A surface made mostly of loops poses an awkward chemical problem: its exposed backbone and charged side chains are already well served by water, and a binder must replace that water with partners that fit. The target here, a putative peptidoglycan-associated lipoprotein from Fokinia, presented such a surface, with a few hydrophobic side chains among the polar ones. All structures and binding outcomes described here were computed, and none came from an assay.

Target sequence: MLKKLFIFGVAALSLTACAGCKTEVPTLEDAAALTSSDGELAQALLKSHANIVYFDFDKYSLDAADKQKLDQVSDLLKKYPKASVVIEGHTDSIGTEKYNIGLGERRANSIKQYLTSKGGISSERLTIVSYGNSVPVADNSTPEGRAQNRRGVVNNK

Starting 66-residue minibinder: SLSSEEREEYAWKMEEYGKKAVEAEQRGDPKAEEYKRKALEYAEKAGGEDPEEAVESIIEYFREQQ

A model of the two together, with the target as the first chain:
């Protein structure tokens, strides 16, 4: 009587490493490098003074100074790869609430696009939000105050 | 090229003429159209990326203040 071994190559031969769904899944050494928390990123962002970029009136494109700051933010995001951030868009009070919500979104999206395309940061780590003109940090009745309100802010989640 | 201070001055003038345009419009003054054109001129001088939409937003903003 001959015993016939059914070889189901299905399990051993058809299993490939999940190369097509490869994310940045850490090894043990990578996990050790990834031990930093959102709190540590938050402190590093504040210490850098690079977590806030400013915009001229009715602008959402990034200038060279903004890009230099965001390169530092990108380096910090790479140093703390488990951390995620919220990118806040803010405007001065000039214009309608609806227009300023949209402008804040464009500002936050410009920052996100720079961090993803140039910085190589995964978009799932970067949430955008627009506050429009609802969260001023300075007096909107002065030109200097308005300039301070026209900003994009990278905050920890 | 313009400094940020120069751009801010032109943005302020755009706002000023937008307000004048609405005030003239509400009293039936034909200068309302001249003030709108000046608002757009200053929006363009400020170097905004959406100057026509910025002026329309300002006009609507001041209409809502009435």
């Amino acid at each position: 009587m001959l015993k016939k071994l059914f070889i189901f190559g299905v399990a051993a031969l058809s299993l490939t490493a999940c190369a097509g769904c490869k994310t940045e899944v850490p090894t043990l050494e990578d996990a050790a490098a990834l031990t930093s928390s959102d709190g540590e990123l938050a402190q590093a962002l504040l210490k850098s003074h690079a977590n806030i970029v400013y915009f001229d009136f009715d602008k959402y494109s990034l200038d060279a100074a903004d890009k230099q700051k965001l390169d530092q933010v990108s380096d910090l995001l790479k140093k703390y790869p488990k951390a995620s951030v919220v990118i806040e868009g803010h405007t001065d009070s000039i214009g309608t609430e609806k227009y300023n919500i949209g402008l804040g979104e464009r500002r936050a999206n410009s920052i996100k696009q720079y961090l993803t395309s140039k910085g190589g940061i995964s978009s799932e780590r970067l949430t955008i939000v627009s506050y429009g003109n609802s969260v001023p940090v300075a007096d909107n009745s002065t030109p200097e105050g308005r300039a301070q309100n026209r900003r994009g802010v990278v905050n920890n989640k | 090229s313009l400094s940020s201070e120069e751009r801010e001055e032109y943005a302020w003038k755009m706002e000023e003429y937008g307000k004048k345009a609405v005030e003239a419009e509400q009293r039936g003054d034909p200068k309302a159209e001249e003030y709108k054109r000046k608002a757009l001129e200053y929006a363009e001088k400020a170097g905004g990326e959406d100057p026509e939409e910025a002026v329309e937003s300002i006009i609507e903003y001041f209409r809502e203040q009435q």

The binder met the target with its first helix, its third helix and the loop preceding the third. Each round altered the current lead, initially this starting design. Replaced residues always belong to the binder, and the partners they touch belong to the target.

The first round tried Glu8Ile + Asp50Glu + Glu60Lys. Glu8 had formed salt bridges with target Arg146 and Arg150, Asp50 had made a backbone hydrogen bond to Asp58, and Glu60 had rested on Thr96. The combination was predicted to diminish binding. No reliable binding geometry emerged. Removing the acid that faced the arginines was a plausible cause, though it was not tested alone.

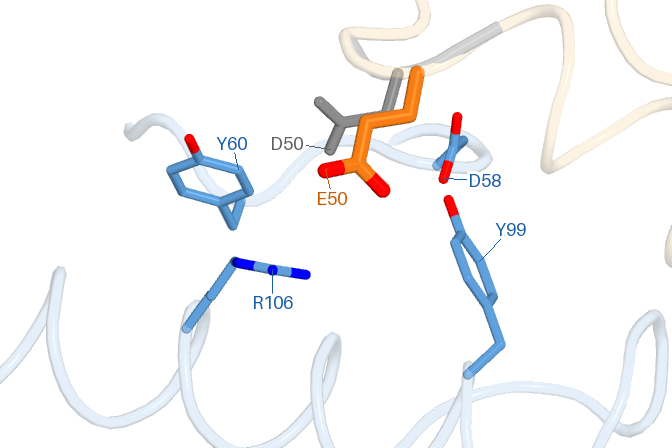
Asp50Glu near target Asp58, Tyr60, Tyr99 and Arg106, with the old side chain gray, the new one orange and target residues blue. These views use one predicted model apiece and draw its polar contacts as dashes; only those that persist from model to model count as bonds in the text.

Round two introduced Pro51Tyr + Tyr61Gln in the third helix, where Pro51 had grazed target Asp58 and Tyr61 had lain against Gly95. The modelled interaction got stronger, and this variant became the current lead. Tyr51 made a backbone hydrogen bond to Asp58, while Gln61 hydrogen-bonded to the backbone of Ser93 and Gly95. Binder Glu53 and Ala54 also settled against target Tyr99. Either replacement could have helped: leaving proline frees a backbone NH, and glutamine's amide suits an exposed peptide backbone.

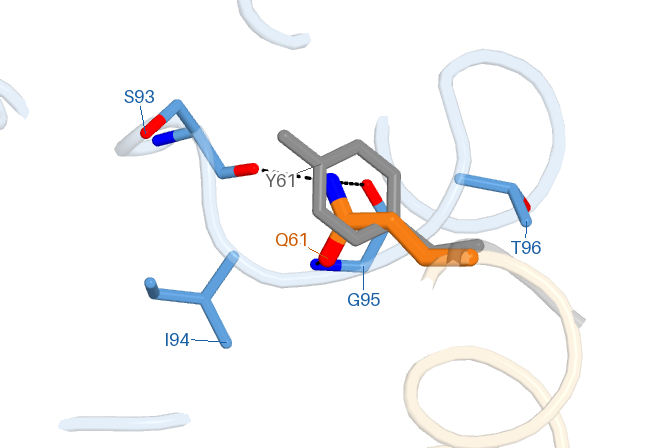
Tyr61Gln beside target Ser93, Ile94, Gly95 and Thr96.

Next came Glu49Pro + Glu60Arg. Glu49, in the binder's loop, had lain along target Asp58, Lys59, Tyr60 and Ser61, hydrogen-bonding through both backbone and side chain; Glu60 had touched Thr96. The pair underperformed in silico. Neither new residue held a steady contact, and the binder shifted, its Arg7 trading target Asp56 for Asp58. Proline has neither a backbone NH nor a carboxylate, so it probably could not sustain the pairing between loops.

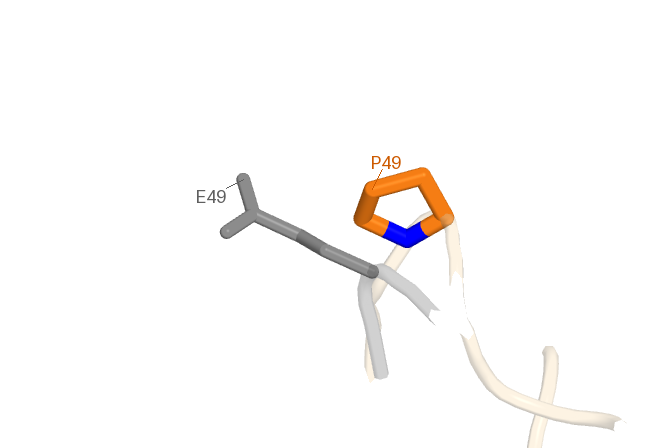
Glu49Pro, with the earlier binder superposed on the variant.

Round four combined Arg7Lys + Asp50Glu + Gln61Tyr. Arg7 had paired with target Asp56, Asp50 with Arg106 and Asp58, and Gln61 with the backbone of Ser93 and Gly95. These replacements were predicted to be very damaging. Lys7 and Glu50 kept the salt bridges, and Glu50 even added a hydrogen bond to Tyr60, but Tyr61 merely leaned on Thr96, and binder Glu53 left Tyr99. Losing glutamine's hydrogen bonds may have contributed, although retained salt bridges need not retain their strength.

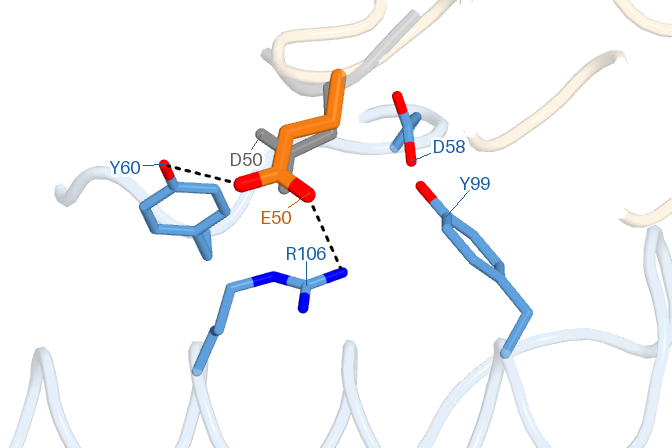
Asp50Glu among target Asp58, Tyr60, Tyr99 and Arg106.

In round five, the replacements were Glu8Asp + Glu15Tyr + Glu53Asp. Glu8 had touched target Pro143, Arg146 and Arg150, Glu15 had lain on Ile94, and Glu53 on Tyr99. The set was predicted to boost binding greatly and became the current lead. Asp8 kept the same partners, whereas Asp53 only brushed Tyr99. Tyr15 covered Ile94, now joined by binder Trp12. Aromatic rings should suit that hydrophobic side chain better than an acid does, though the shorter Asp8 might also have improved the fit.

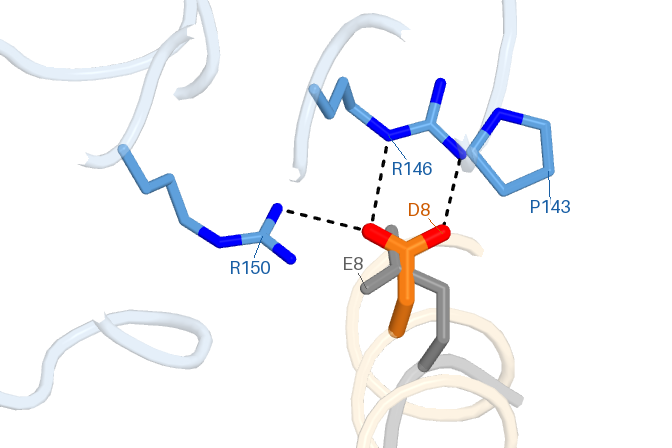
Glu8Asp facing target Pro143, Arg146 and Arg150.

Ser4Asn + Met14Phe + Gln61Gly followed. Ser4 had hydrogen-bonded to target Asp56, Met14 had contacted Phe57, and Gln61 had held the backbone of Ser93 and Gly95. The modelled interaction became much weaker. With no dependable pose to inspect, the cause stayed uncertain: glycine removes the amide and tends to loosen helices, while a rigid phenylalanine might have crowded Phe57.

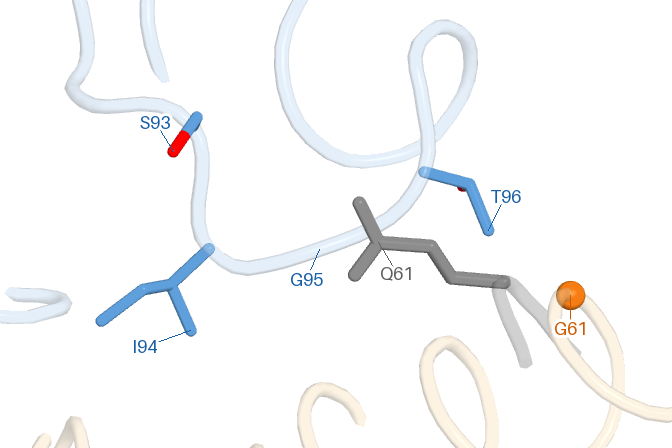
Gln61Gly beside target Ser93, Ile94, Gly95 and Thr96.

Round seven tested Tyr15Lys + Gly48Ala + Ile59Leu. Tyr15 had covered target Ile94, Gly48 had skimmed Phe57 and Asp58, and Ile59 had no lasting partner. This variant underperformed the current lead in silico. Ala48 sat more snugly on Phe57 and Asp58, and Leu59 stayed out of contact, but Lys15 scarcely reached Ile94 and binder Trp12 let go of it. Uncovering Ile94 probably outweighed any benefit in the loop.

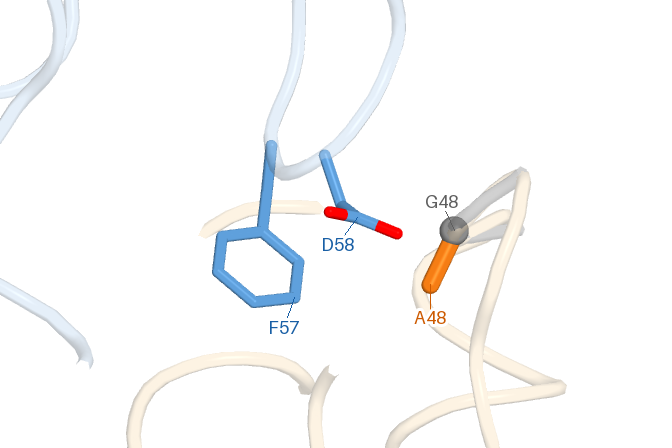
Gly48Ala next to target Phe57 and Asp58.

Round eight paired Ser4Ile + Tyr15Leu, replacing the hydroxyl that bonded to target Asp56 and the ring on Ile94. Binding was predicted to diminish sharply. Ile4 found no steady partner, and although Leu15 still touched Ile94, binder Trp12 no longer did. Hydrophobic character alone may be insufficient at position 15, but the lost hydrogen bond at position 4 could equally have been responsible.

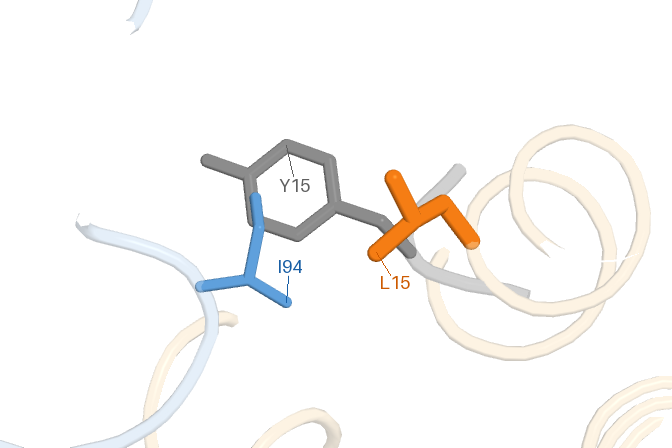
Tyr15Leu against target Ile94.

Ala54Glu + Gln61Arg + Glu64Gln then altered the third helix. Ala54 had nestled against target Asp58 and Tyr99, Gln61 had bonded to Ser93 and Gly95, and Glu64 had grazed Thr96. The trio was predicted to be highly damaging. The binder could not be placed with confidence. Glutamate would bring bulk and negative charge close to Asp58, and arginine might have been too long for glutamine's niche.

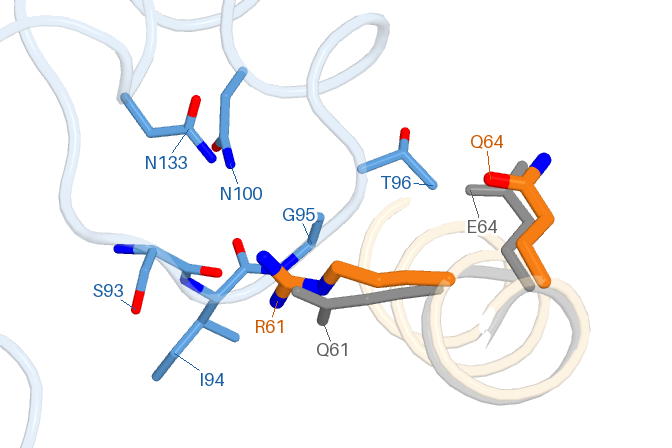
Gln61Arg + Glu64Gln, superposed on the earlier pose, near target Ser93, Ile94, Gly95, Thr96, Asn100 and Asn133.

The tenth round brought Ser4Lys + Glu49Tyr + Ala54Asn. Ser4 had bonded to target Asp56, Glu49 had gripped the stretch from Asp58 to Ser61, and Ala54 had touched Asp58 and Tyr99. In silico, the variant underperformed by a wide margin. Lys4 gained a salt bridge to Asp56, but the binder moved and its Arg7 lost that partner. Tyr49 was disengaged, and Asn54 only just met Tyr99. One new ion pair apparently could not repay the loss of the loop network.

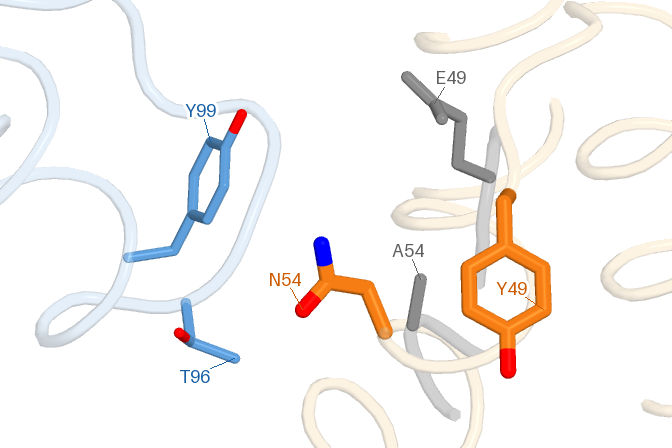
Glu49Tyr + Ala54Asn, with the earlier binder superposed, near target Thr96 and Tyr99.

Round eleven made Asp8Glu + Asp50Met + Ile58Leu. Asp8 had paired with target Arg146 and Arg150, Asp50 with Arg106 and Asp58, and Ile58 had rested on Ile94. The modelled interaction got far weaker. Glu8 kept its salt bridges, Met50 lay on Asp58 and Tyr99 without the old polar bonds, and Leu58 faced Thr96. The repositioned binder also released target Asp56. Since earlier leads had carried Glu8, the other replacements were likelier causes.

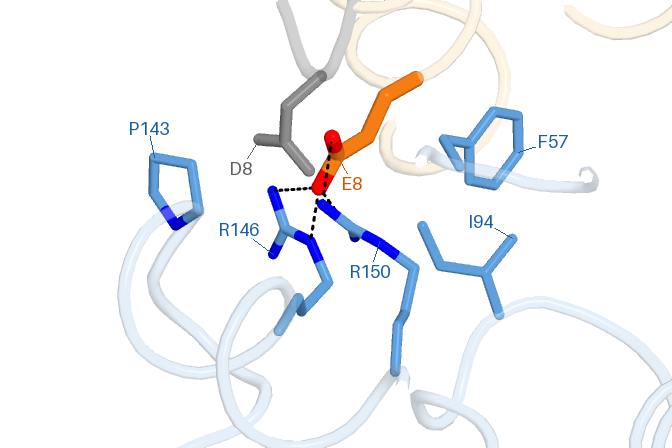
Asp8Glu with target Phe57, Ile94, Pro143, Arg146 and Arg150.

Round twelve tried Met14Ala + Gly48Ala + Ile59Leu. Met14 had contacted target Phe57, Gly48 had skimmed Phe57 and Asp58, and Ile59 had no regular partner. The variant strongly outperformed in silico and became the current lead. Ala14 and Leu59 made no steady contact, but Ala48 fitted against Phe57 and Asp58. Binder Ala54 reached Phe57, Asp53 rested on Tyr99, and Asp50 exchanged its Arg106 salt bridge for a hydrogen bond to Tyr60.

Trimming methionine may have let the small residues close around Phe57. Round seven had shared the other two replacements, so the contrast lay in shortening position 14, keeping Tyr15, or both.

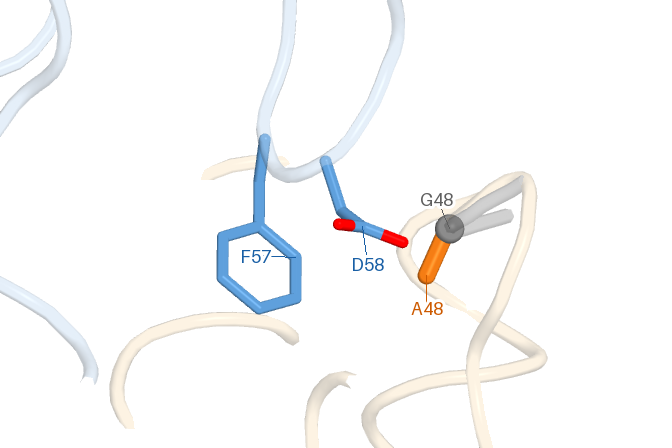
Gly48Ala beside target Phe57 and Asp58.

Asp8Asn + Tyr15Leu + Glu49Lys came next, replacing the partners of the target's arginines, of Ile94, and of the stretch from Asp58 to Ser61. A steep drop in binding was predicted. No trustworthy complex was obtained. Asparagine cannot form salt bridges, and lysine would put positive charge beside target Lys59, but the separate effects could not be distinguished.

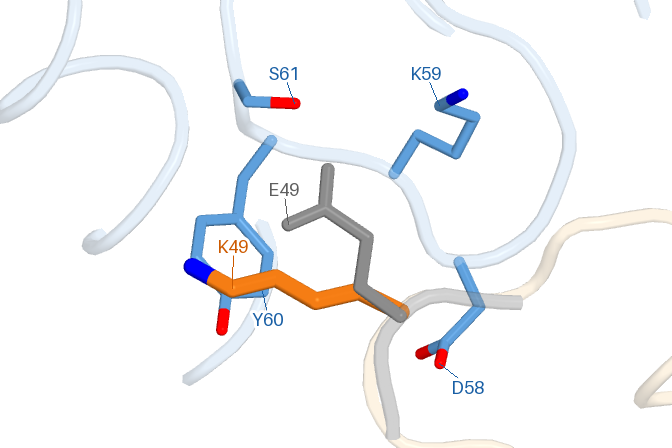
Glu49Lys, superposed on the earlier pose, along target Asp58, Lys59, Tyr60 and Ser61.

Round fourteen introduced Ala48Pro + Tyr51Ala + Ser57Asp. Ala48 had sat on target Phe57 and Asp58, Tyr51 had by now only grazed Asp58, and Ser57 had bonded to the Thr96 backbone while touching Tyr99. The set was predicted to be severely damaging. Its placement remained unresolved. Proline might have distorted the binder's loop, and aspartate cannot donate a hydrogen bond as serine's hydroxyl does.

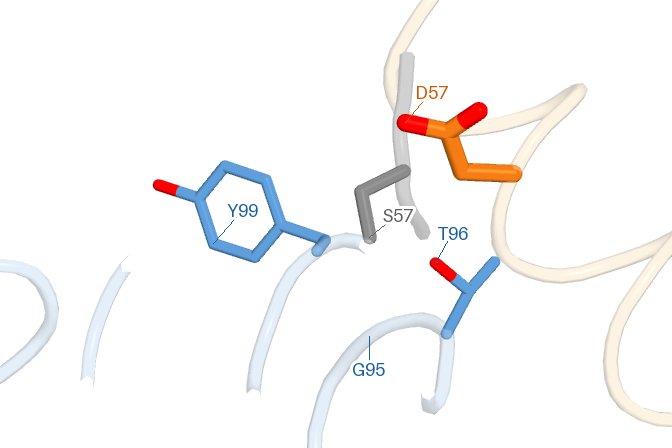
Ser57Asp near target Gly95, Thr96 and Tyr99.

In round fifteen, Tyr51His + Ser57Leu + Glu64His replaced residues lightly touching target Asp58 and Thr96, along with the serine bonded to Thr96. The modelled interaction weakened greatly. Neither histidine held a contact, Leu57 merely brushed Thr96, and the binder slid, taking its Ala48 off Phe57. A small hydroxyl-bearing residue seemed to suit position 57 better than a bulky hydrocarbon.

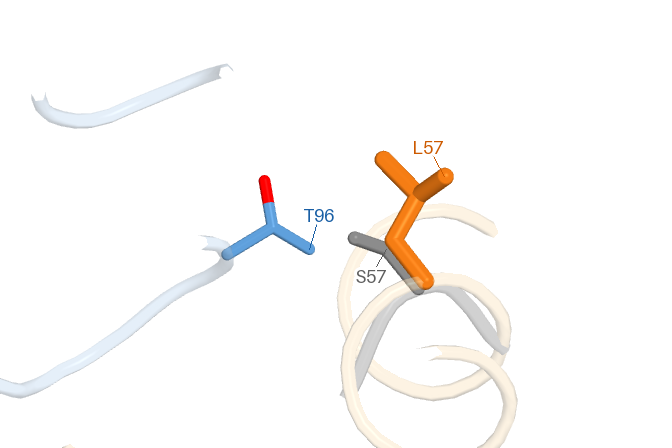
Ser57Leu beside target Thr96, with the earlier binder superposed.

Round sixteen tested Gly47Glu + Gln61His. Gly47 had skirted target Phe57 and Lys59, and Gln61 had bonded to the backbone of Ser93 and Gly95. The pair was predicted to be tolerated, leaving binding about the same, and the current lead was kept. Glu47 formed a salt bridge with Lys59, while His61 stayed on Gly95 without the hydrogen bonds. Either the gain offset the loss, or neither mattered much.

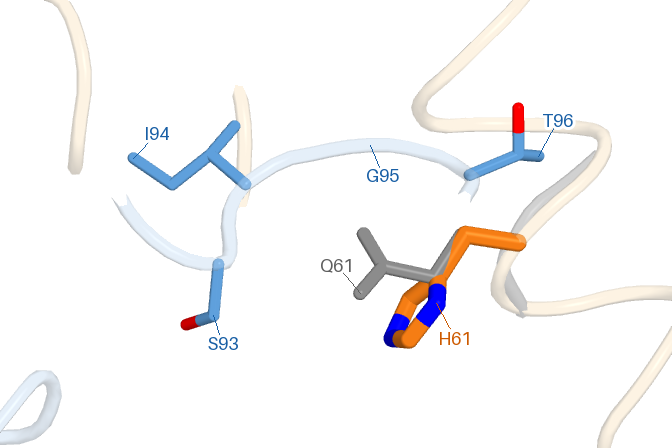
Gln61His beside target Ser93, Ile94, Gly95 and Thr96.

Round seventeen combined Trp12Met + Asp50Gln + Asp53Val. Trp12 had spanned target Ile94 and Arg146, Asp50 had bonded to Asp58 and Tyr60, and Asp53 had rested on Tyr99. The variant underperformed badly in silico. Val53 still met Tyr99, but Met12 retained only Arg146, Gln50 lost Tyr60, and binder Ala54 left Phe57 and Asp58. Removing a negative charge near Asp58 apparently did not compensate for the looser fit.

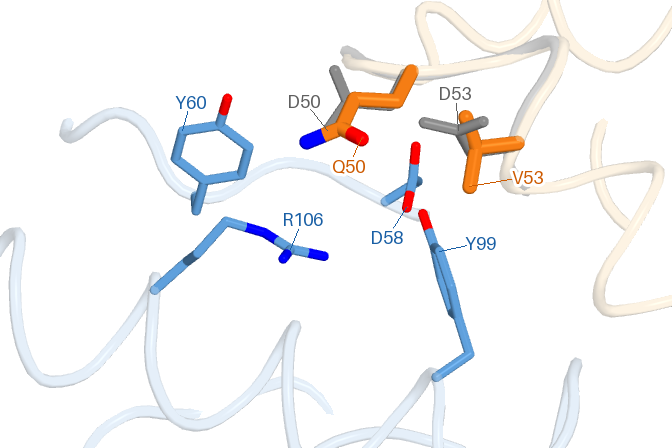
Asp50Gln + Asp53Val among target Asp58, Tyr60, Tyr99 and Arg106.

The best design overall came from round twelve and carried Glu8Asp + Met14Ala + Glu15Tyr + Gly48Ala + Pro51Tyr + Glu53Asp + Ile59Leu + Tyr61Gln. It was predicted to bind far better than the start, with a confidently modelled interface.

Its sequence: SLSSEERDEYAWKAYEYGKKAVEAEQRGDPKAEEYKRKALEYAEKAGAEDYEDAVESILEQFREQQ

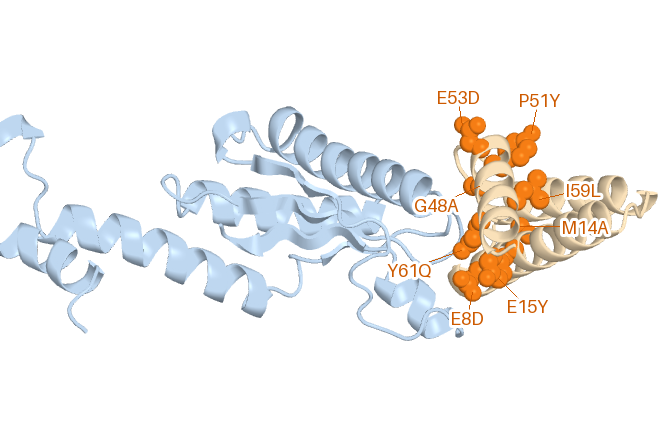
The final complex, with the target pale blue, the binder pale orange and side chains differing from the start as orange spheres.

Because replacements always came in groups, the preferences at individual positions remain inferences. On the binder's first helix, the predictions favored Ser4 and Arg7 facing target Asp56, an acid at position 8 for Arg146 and Arg150, and aromatic Trp12 and Tyr15 over Ile94. Around target Phe57 they favored small side chains, with alanine at binder positions 11, 48 and 54 and at nearby 14.

In the binder's loop, they favored Glu49 running along target Asp58 to Ser61, with Asp50 beside it. On the third helix, they favored Ser57 for the Thr96 backbone, Ile58 against Ile94, and glutamine at position 61 for the backbone of Ser93 and Gly95, with histidine tolerated there alongside Glu47. The predictions argued against removing the acids at 8 and 49, enlarging 54 or 57, placing proline at 48 or 49, and stripping the aromatic cover from target Ile94.